Biochemist: Which surface of the target does this minibinder cover? The target is the competence protein ComFB from Cyanobacteriota.

Target sequence: MEPLIYRNAIEPIVAQEVERQLEKLSPKLVSYINPAQVIAYALNRLPTLYATSEEGWKKQQEKANTELAKEITTAVKWGLNVVLQDPFKSSTPLKLQEQTGDKYERRNTSDRRYNFREHL

Starting binder: MNWVDLLLEGIEKVQEELEKRGISKEEANDYIDAVIDAIERALKKAREQGSYDEELAEKIIRKLFVILVENLENLEALIEATEKAVEELLKQ

Computed backbone of the complex, before any changes:
């Protein structure tokens, strides 16, 4: 039985916008920011754009980049503001879940582990 | 406007001013980072003393960005000026 594969096409676009807004800030200020927190706050304020096919993925990303561009920018700015209000709050990072075969599964490079500063 | 908005707006305005003066982004970041470090230390100390509130945070940020603009050509002078200003603000 093949596992079910579905991905939220907005996630990499949000991650890219977080990186873009962090680049506007000084290195010291960025050192206080966990990008995963900013991404999570932003995603929770945006519609989900799940796709199950390459064609659907491309279409949903086009929708995000054209119809939701302002909403994405605003949501990321809001998430940045929330994170900065308590820059010294400690937390335990989430761990990657093992695939189990009975839920949404299959991870891709847009997983939580891609390319953010893990050592903040 | 909360103090985070004030902080972000201050960084943007200072970056714009330094760009007008021909100062590179990397060099500007050294000055901005010194002020960010001073803000972090001041807010932490205020909380440890039990004197923290939003009004104090705003006052610290406003004062330290003024000092930044006044000391754009000497990083050591900026650091010294911020340390003195933080001491004065936390006495109040």
């Amino acid at each position: 039985m093949e596992p079910l594969i579905y991905r939220n096409a907005i996630e990499p676009i949000v991650a890219q916008e977080v990186e873009r807004q962090l680049e506007k800030l000084s290195p010291k200020l960025v050192s206080y920011i966990n990008p995963a927190q900013v991404i999570a706050y932003a995603l929770n304020r945006l519609p989900t754009l799940y796709a199950t096919s390459e064609e659907g993925w491309k279409k949903q990303q086009e929708k995000a980049n054209t119809e939701l561009a302002k909403e994405i920018t605003t949501a990321v700015k809001w998430g940045l503001n929330v994170v900065l209000q308590d820059p010294f709050k400690s937390s335990t990072p989430l761990k990657l879940q093992e695939q189990t075969g009975d839920k949404y599964e299959r991870r891709n490079t847009s997983d939580r582990r891609y390319n953010f500063r893990e050592h903040l | 406007m909360n103090w985070v908005d004030l902080l972000l707006e201050g960084i943007e305005k200072v970056q714009e001013e330094l760009e007008k003066r021909g100062i590179s982004k990397e060099e500007a970041n050294d000055y901005i980072d010194a002020v960010i470090d001073a803000i972090e230390r001041a807010l932490k100390k205020a909380r440890e003393q039990g004197s923290y509130d939003e009004e104090l945070a705003e006052k610290i940020i406003r004062k330290l960005f003024v000092i930044l603009v006044e000391n754009l050509e000497n990083l050591e002078a900026l650091i010294e000026a911020t340390e003195k200003a933080v001491e004065e603000l936390l006495k109040q």

Structural biologist: It covers a patch of helices and loops formed by target residues E23 to Y32 and N81 to F88. The binder's first helix rests W3, V4, L7 and L8 on a surface made of target L25, L29, N81, L84 and Q85. Its second helix runs past target S26, P27 and K28 toward Y32 and F88. All structures and binding effects here are computed, and none has been checked by experiment.

Biochemist: Take the binder replacements V4G and D5E. Keep or toss, binding-wise?

Structural biologist: Toss; predicted binding worsens. V4, in the first helix, nestles against target N81, L84 and Q85, whereas glycine offers only a backbone hydrogen bond to L84. The longer E5 loses the hydrogen bond that D5 makes to target N81, and binder L7 comes away from target L29.

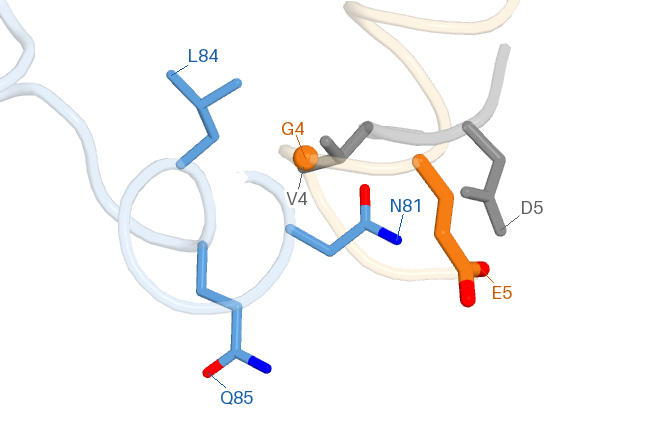
V4G and D5E near target N81, L84 and Q85, with old side chains gray, new ones orange and target residues blue. Only one of the repeated predictions is pictured each time, with dashes for its possible hydrogen bonds; the text counts only contacts that most of the models share.

Biochemist: Is the V4S, L8V variant an improvement over the parent sequence, our best so far?

Structural biologist: No, it's predicted to be a large step backward, with no reliable placement on the target. In the parent, V4 and L8 both touch target L84, and L8 also reaches L25. A polar serine and a shorter valine probably cover those leucines poorly.

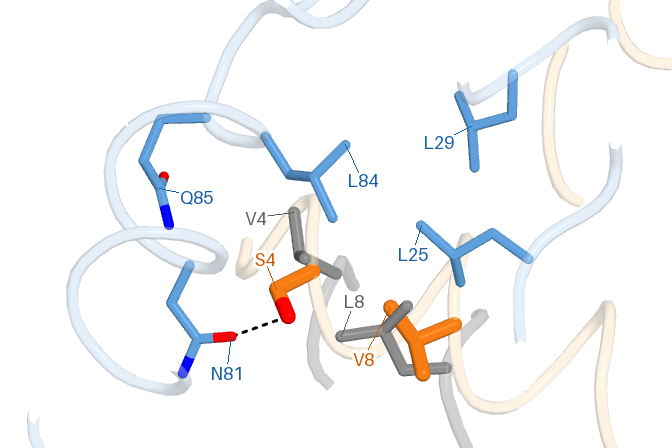
V4S and L8V with target L25, L29, N81, L84 and Q85.

Biochemist: Is the L7A, K25M variant a weaker or stronger partner for the target?

Structural biologist: Much weaker, the prediction suggests, and its position is uncertain. Alanine may be too short to reach target L29 as L7 does. In the second helix, methionine cannot donate a side-chain hydrogen bond, so K25's link to the backbone of target E23 is probably lost too.

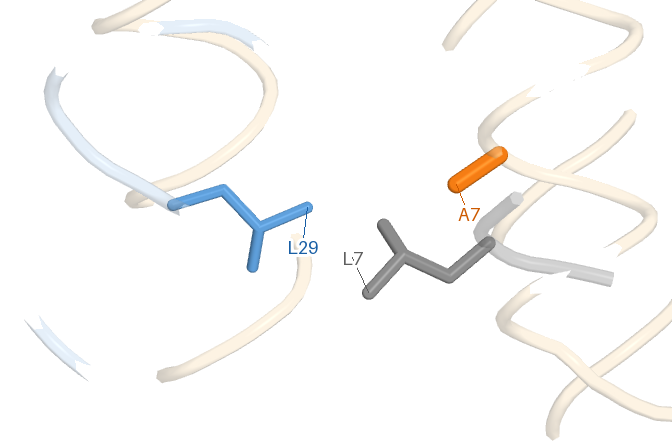
L7A beside target L29.

Biochemist: L7A with D33N: keep or toss?

Structural biologist: Toss; modelled binding worsens sharply, and no dependable complex emerges. Binder D33 lies against target P27 and K28, hydrogen bonding to S26 and the K28 backbone. Removing its charge could weaken that network, but L7A also appears in the previous variant and may account for the loss.

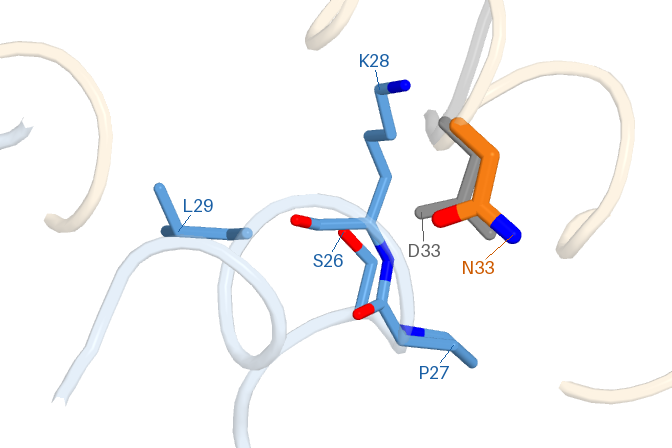
D33N, overlaid on the parent's pose, with target S26, P27, K28 and L29.

Biochemist: Does I32T with E40N improve on the parent sequence?

Structural biologist: No, it's a predicted step backward. Both sit in the second helix. Threonine still meets target S26, as I32 does. E40, however, leans on the rings of target Y32 and F88, while the shorter asparagine only grazes Y32, H119 and L120, which may explain the decline.

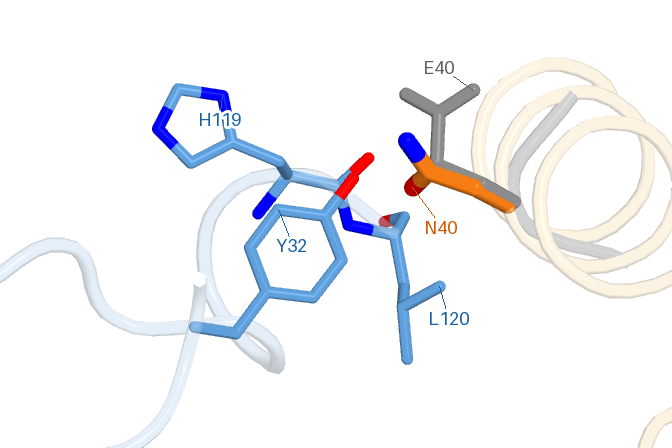
E40N with target Y32, H119 and L120, the parent overlaid on the new pose.

Biochemist: Do I32Y and D33H make a weaker or stronger partner?

Structural biologist: Weaker, by prediction, and the binder sits differently. Its new tyrosine contacts target Q85, P87 and F88 and hydrogen bonds to the L84 backbone, while the histidine bonds to target D86. These gains apparently don't repay leaving the target's S26 to K28 stretch, where the rings may be too bulky.

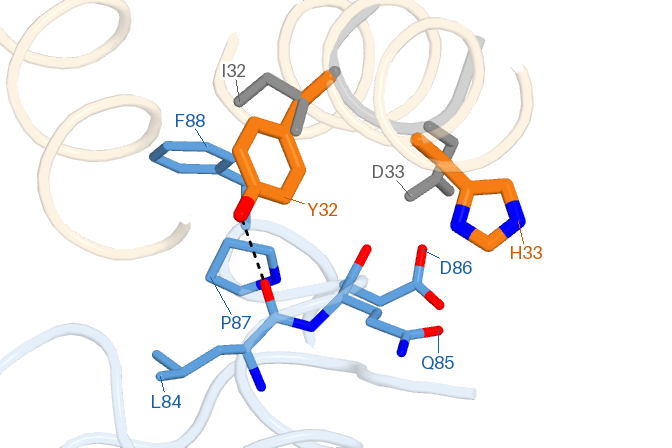
I32Y and D33H with target L84 through F88, the parent overlaid on the new pose.

Biochemist: L7N with D33N: keep or toss?

Structural biologist: Toss; computed binding worsens. N33 retains the hydrogen bond to target S26 but not the one to the K28 backbone. The binder shifts: N7 meets target N81 instead of L29, binder L8 and E9 hydrogen bond to N81, and binder L6 reaches target P87. Meanwhile binder V4 loses its hold on target N81, L84 and Q85, seemingly a poor exchange.

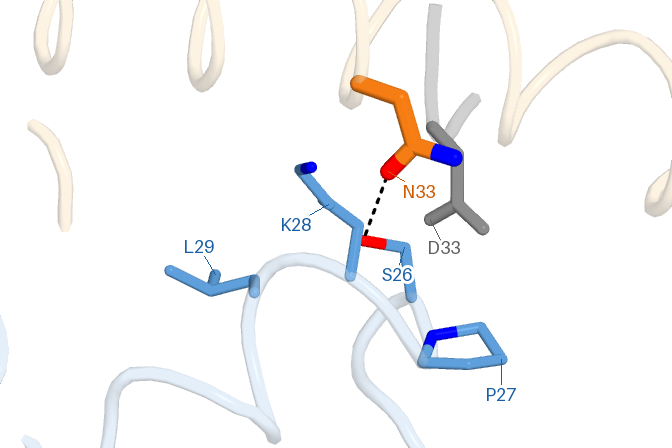
D33N with target S26, P27, K28 and L29.

Biochemist: Is the D5R, E40R variant an improvement?

Structural biologist: No, it's expected to bind far worse, and its placement is unresolved. Long, positive side chains replace the acids that meet target N81 and the Y32 and F88 rings. They may fit poorly or be repelled by target K28, though that is only inference.

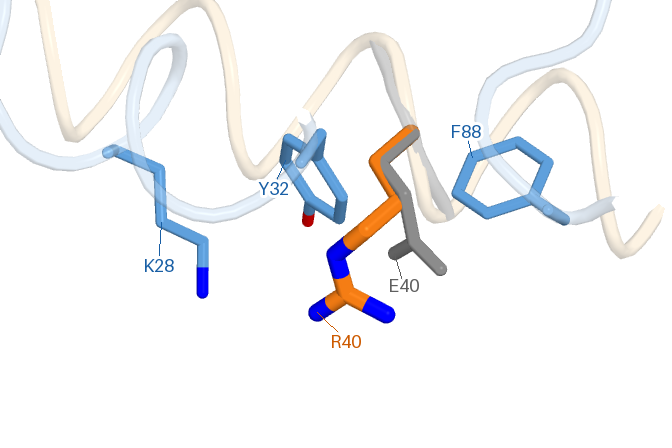
E40R, overlaid on the parent's pose, with target K28, Y32 and F88.

Biochemist: And L8K with E40R, weaker or stronger?

Structural biologist: Far weaker, it appears from the prediction, with no trustworthy arrangement. Lysine brings a charge to where L8 touches target L25 and L84, and burying charge among leucines is usually costly. With arginine again replacing E40, I can't separate their effects.

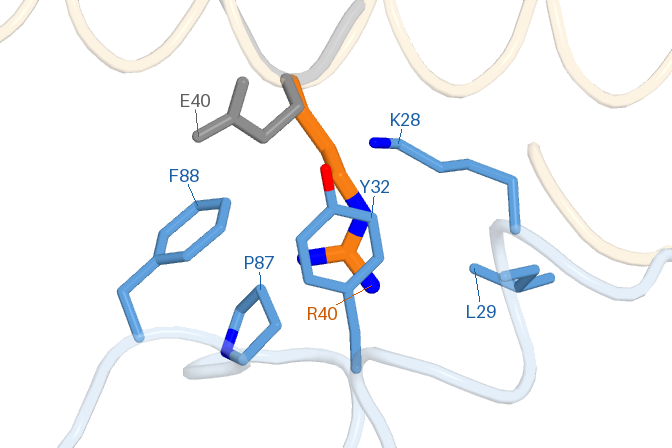
E40R, overlaid on the parent's pose, with target K28, L29, Y32, P87 and F88.

Biochemist: I36L with E40D: keep or toss?

Structural biologist: Toss; predicted binding falls steeply, and the binder finds no convincing position. I36 sits against target K28 and L29, and leucine branches differently. Aspartate keeps E40's charge but has less reach toward target Y32 and F88. Shape may therefore matter along the second helix even when the chemistry is conserved.

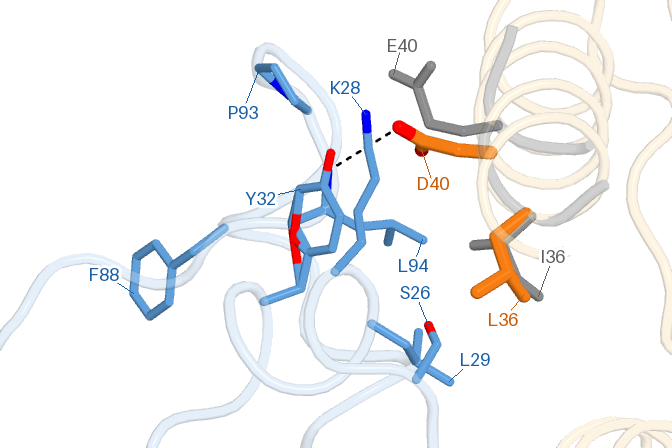
I36L and E40D with target residues including K28, L29, Y32 and F88.

Biochemist: Does W3I with R21H improve on the parent sequence?

Structural biologist: No, it's a big step backward in modelled binding, without a reliable structure to inspect. W3 lies against target Q85, and isoleucine lacks its broad, flat ring. Binder R21, further along the first helix, has no consistent target contact, so the contacts can't explain any part it plays.

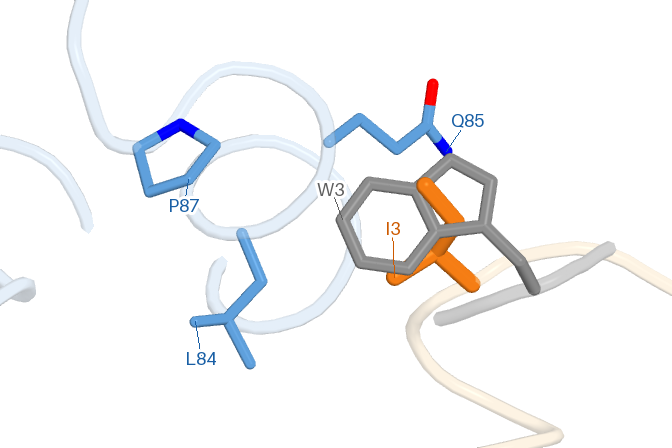
W3I, overlaid on the parent's pose, with target L84, Q85 and P87.

Biochemist: Is the N2S, E40Y variant a weaker or stronger partner?

Structural biologist: Stronger, by prediction, so it becomes the parent sequence. S2, in the binder's opening loop, preserves the hydrogen bond to target N81. Y40 keeps target Y32 and F88, adds L29 and P87, and hydrogen bonds to the L84 backbone. A ring with a hydroxyl tip plausibly suits this nonpolar patch edged by backbone, although its effect isn't isolated.

Elsewhere, binder R47 gains a hydrogen bond to the backbone of target Q85. Binder L8 loosens from target L84, and binder Q15 and K25 lose their bonds to the backbone of target K24 and E23.

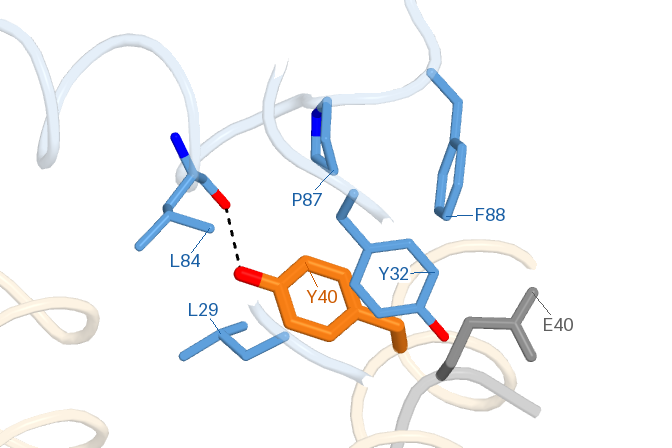
E40Y with target L29, Y32, L84, P87 and F88.

Biochemist: On that new parent, V4M with L8E: keep or toss?

Structural biologist: Toss; expected binding is much worse, with no credible placement. Methionine may crowd V4's spot against target N81, L84 and Q85. L8 now only brushes target L25, L29, L80 and L84, but those leucines probably still make poor neighbours for a charged glutamate.

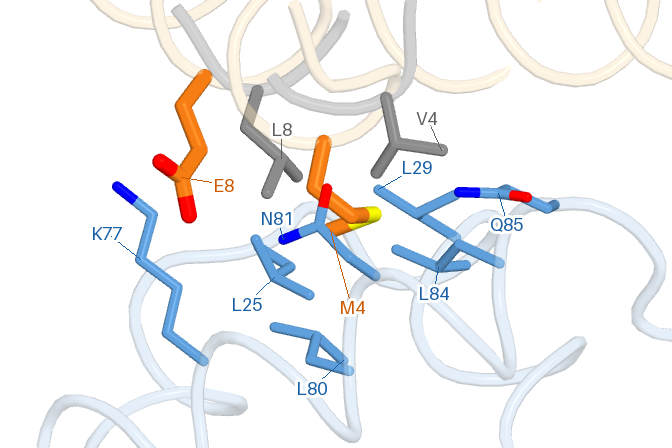
V4M and L8E, overlaid on the parent's pose, with target residues including L25, L29, N81 and L84.

Biochemist: Is S2N with I11H an improvement over the parent sequence?

Structural biologist: Yes, a predicted improvement, and both replacements carry forward. The restored N2 hydrogen bonds to target N81, as serine does. In the first helix, I11 merely skims target L29, whereas histidine settles against L25 and L29 and hydrogen bonds to the S26 backbone. Its polar ring seems able to serve both kinds of surface. Binder L8 regains target L84 and binder Q15 its bond to the target K24 backbone, though Y40 slips off target L29.

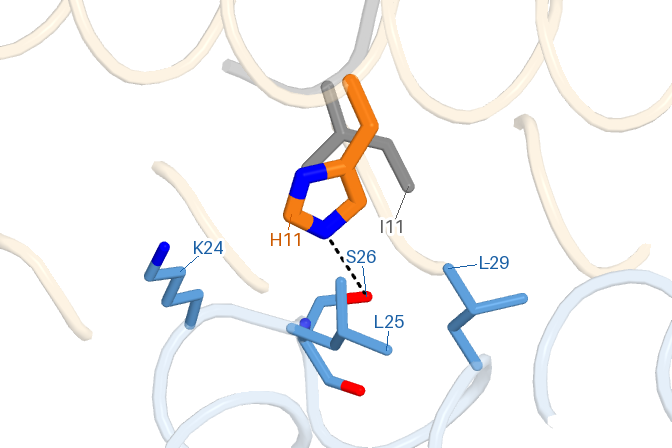
I11H with target K24, L25, S26 and L29.

Biochemist: Do V4A and D33V make that parent a weaker or stronger partner?

Structural biologist: Much weaker, the modelling suggests, and the complex is ill defined. Alanine offers less surface than V4 to target N81, L84 and Q85. Valine's side chain cannot reproduce D33's hydrogen bonds to target S26 and the K28 backbone. Both helices may lose their footing at once.

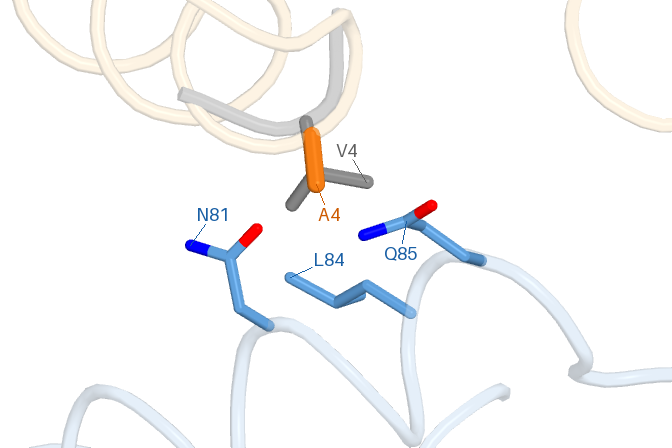
V4A with target N81, L84 and Q85.

Biochemist: D5E with Y40V: keep or toss?

Structural biologist: Toss; computed binding worsens. Valine still touches target Y32 but gives up the tyrosine's contacts with P87, F88 and the L84 backbone. E5 again misses the hydrogen bond to target N81. Binder H11 also parts from target L29, and binder I36 from target Y32, suggesting a wider loosening.

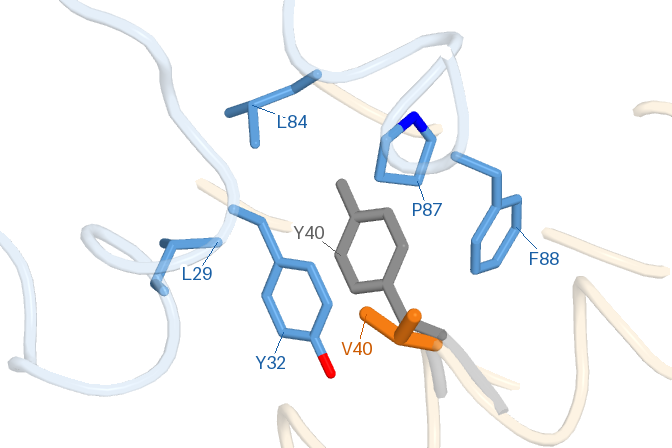
Y40V with target L29, Y32, L84, P87 and F88.

Biochemist: Is the L7D, D37G variant an improvement?

Structural biologist: No, it's predicted to be far worse, and where it sits is unclear. L7 touches target L29 only lightly in this parent, but aspartate would put a charge near that leucine. Glycine removes D37's salt bridge to target K28 and may also destabilize the second helix.

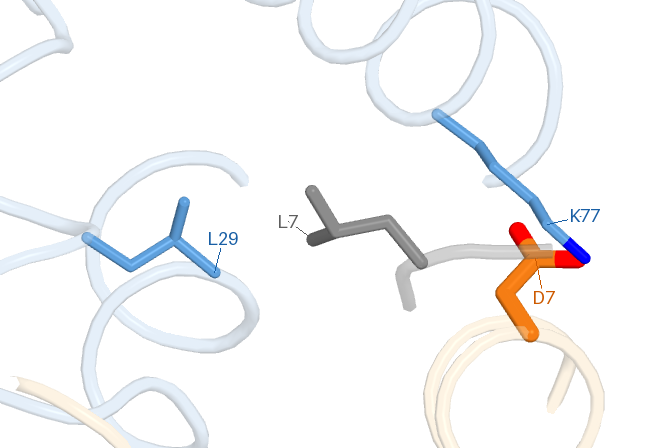
L7D, overlaid on the parent's pose, with target L29 and K77.

Biochemist: Is the H11F, D37E variant a weaker or stronger partner?

Structural biologist: Weaker, according to the prediction. Phenylalanine rests on target L25 and S26, but lacks histidine's backbone hydrogen bond and its contact with L29. E37 still touches target K28 yet loses the salt bridge, so matching charge seems insufficient without suitable geometry. Binder N29 also separates from target S26, and binder D33 from target P27.

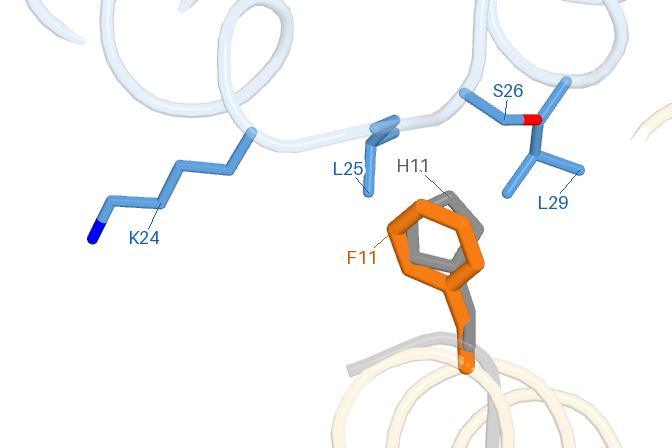
H11F with target K24, L25, S26 and L29.

Biochemist: Which design comes out best overall?

Structural biologist: The one carrying I11H and E40Y, with position 2 back to asparagine. It is predicted to bind far better than the start, and its interface is modelled with confidence.

Its sequence is: MNWVDLLLEGHEKVQEELEKRGISKEEANDYIDAVIDAIYRALKKAREQGSYDEELAEKIIRKLFVILVENLENLEALIEATEKAVEELLKQ

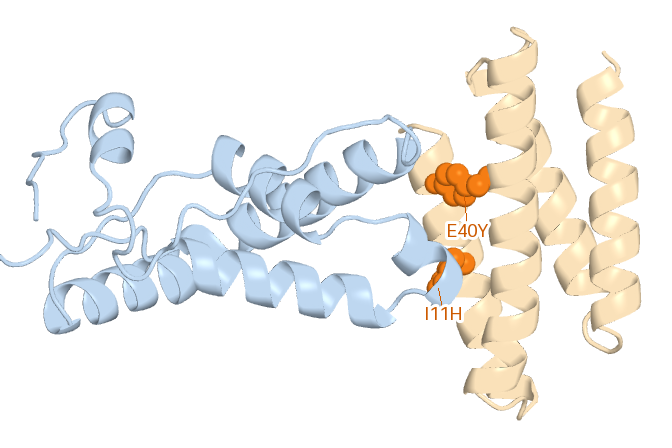
The whole final complex, with the target pale blue, the binder pale orange and the I11H and E40Y side chains as orange spheres.

Biochemist: So what does this target want from a binder?

Structural biologist: The predictions favor rings that cover nonpolar surface while hydrogen bonding to the target's backbone. Binder H11 does this at target L25, L29 and S26, and binder Y40 at target Y32, P87, F88 and L84.

Along the first helix, they favor keeping hydrophobic W3, V4, L7 and L8 toward the target's leucines and Q85, with short polar side chains at binder positions 2 and 5 for target N81, and binder Q15 for the target K24 backbone. Along the second, they favor aspartates at 33 and 37 for target S26 and K28, and isoleucine at 36 against target K28, L29 and Y32. Binder N29 and R47 add contacts at either end.

They disfavor shrinking or charging the first helix's hydrophobic side chains, disturbing those aspartates, and placing a short side chain or arginine at 40. Even conservative replacements such as D5E and D37E lose polar contacts in the models. Since every variant changes two positions, each preference for a single residue remains an inference.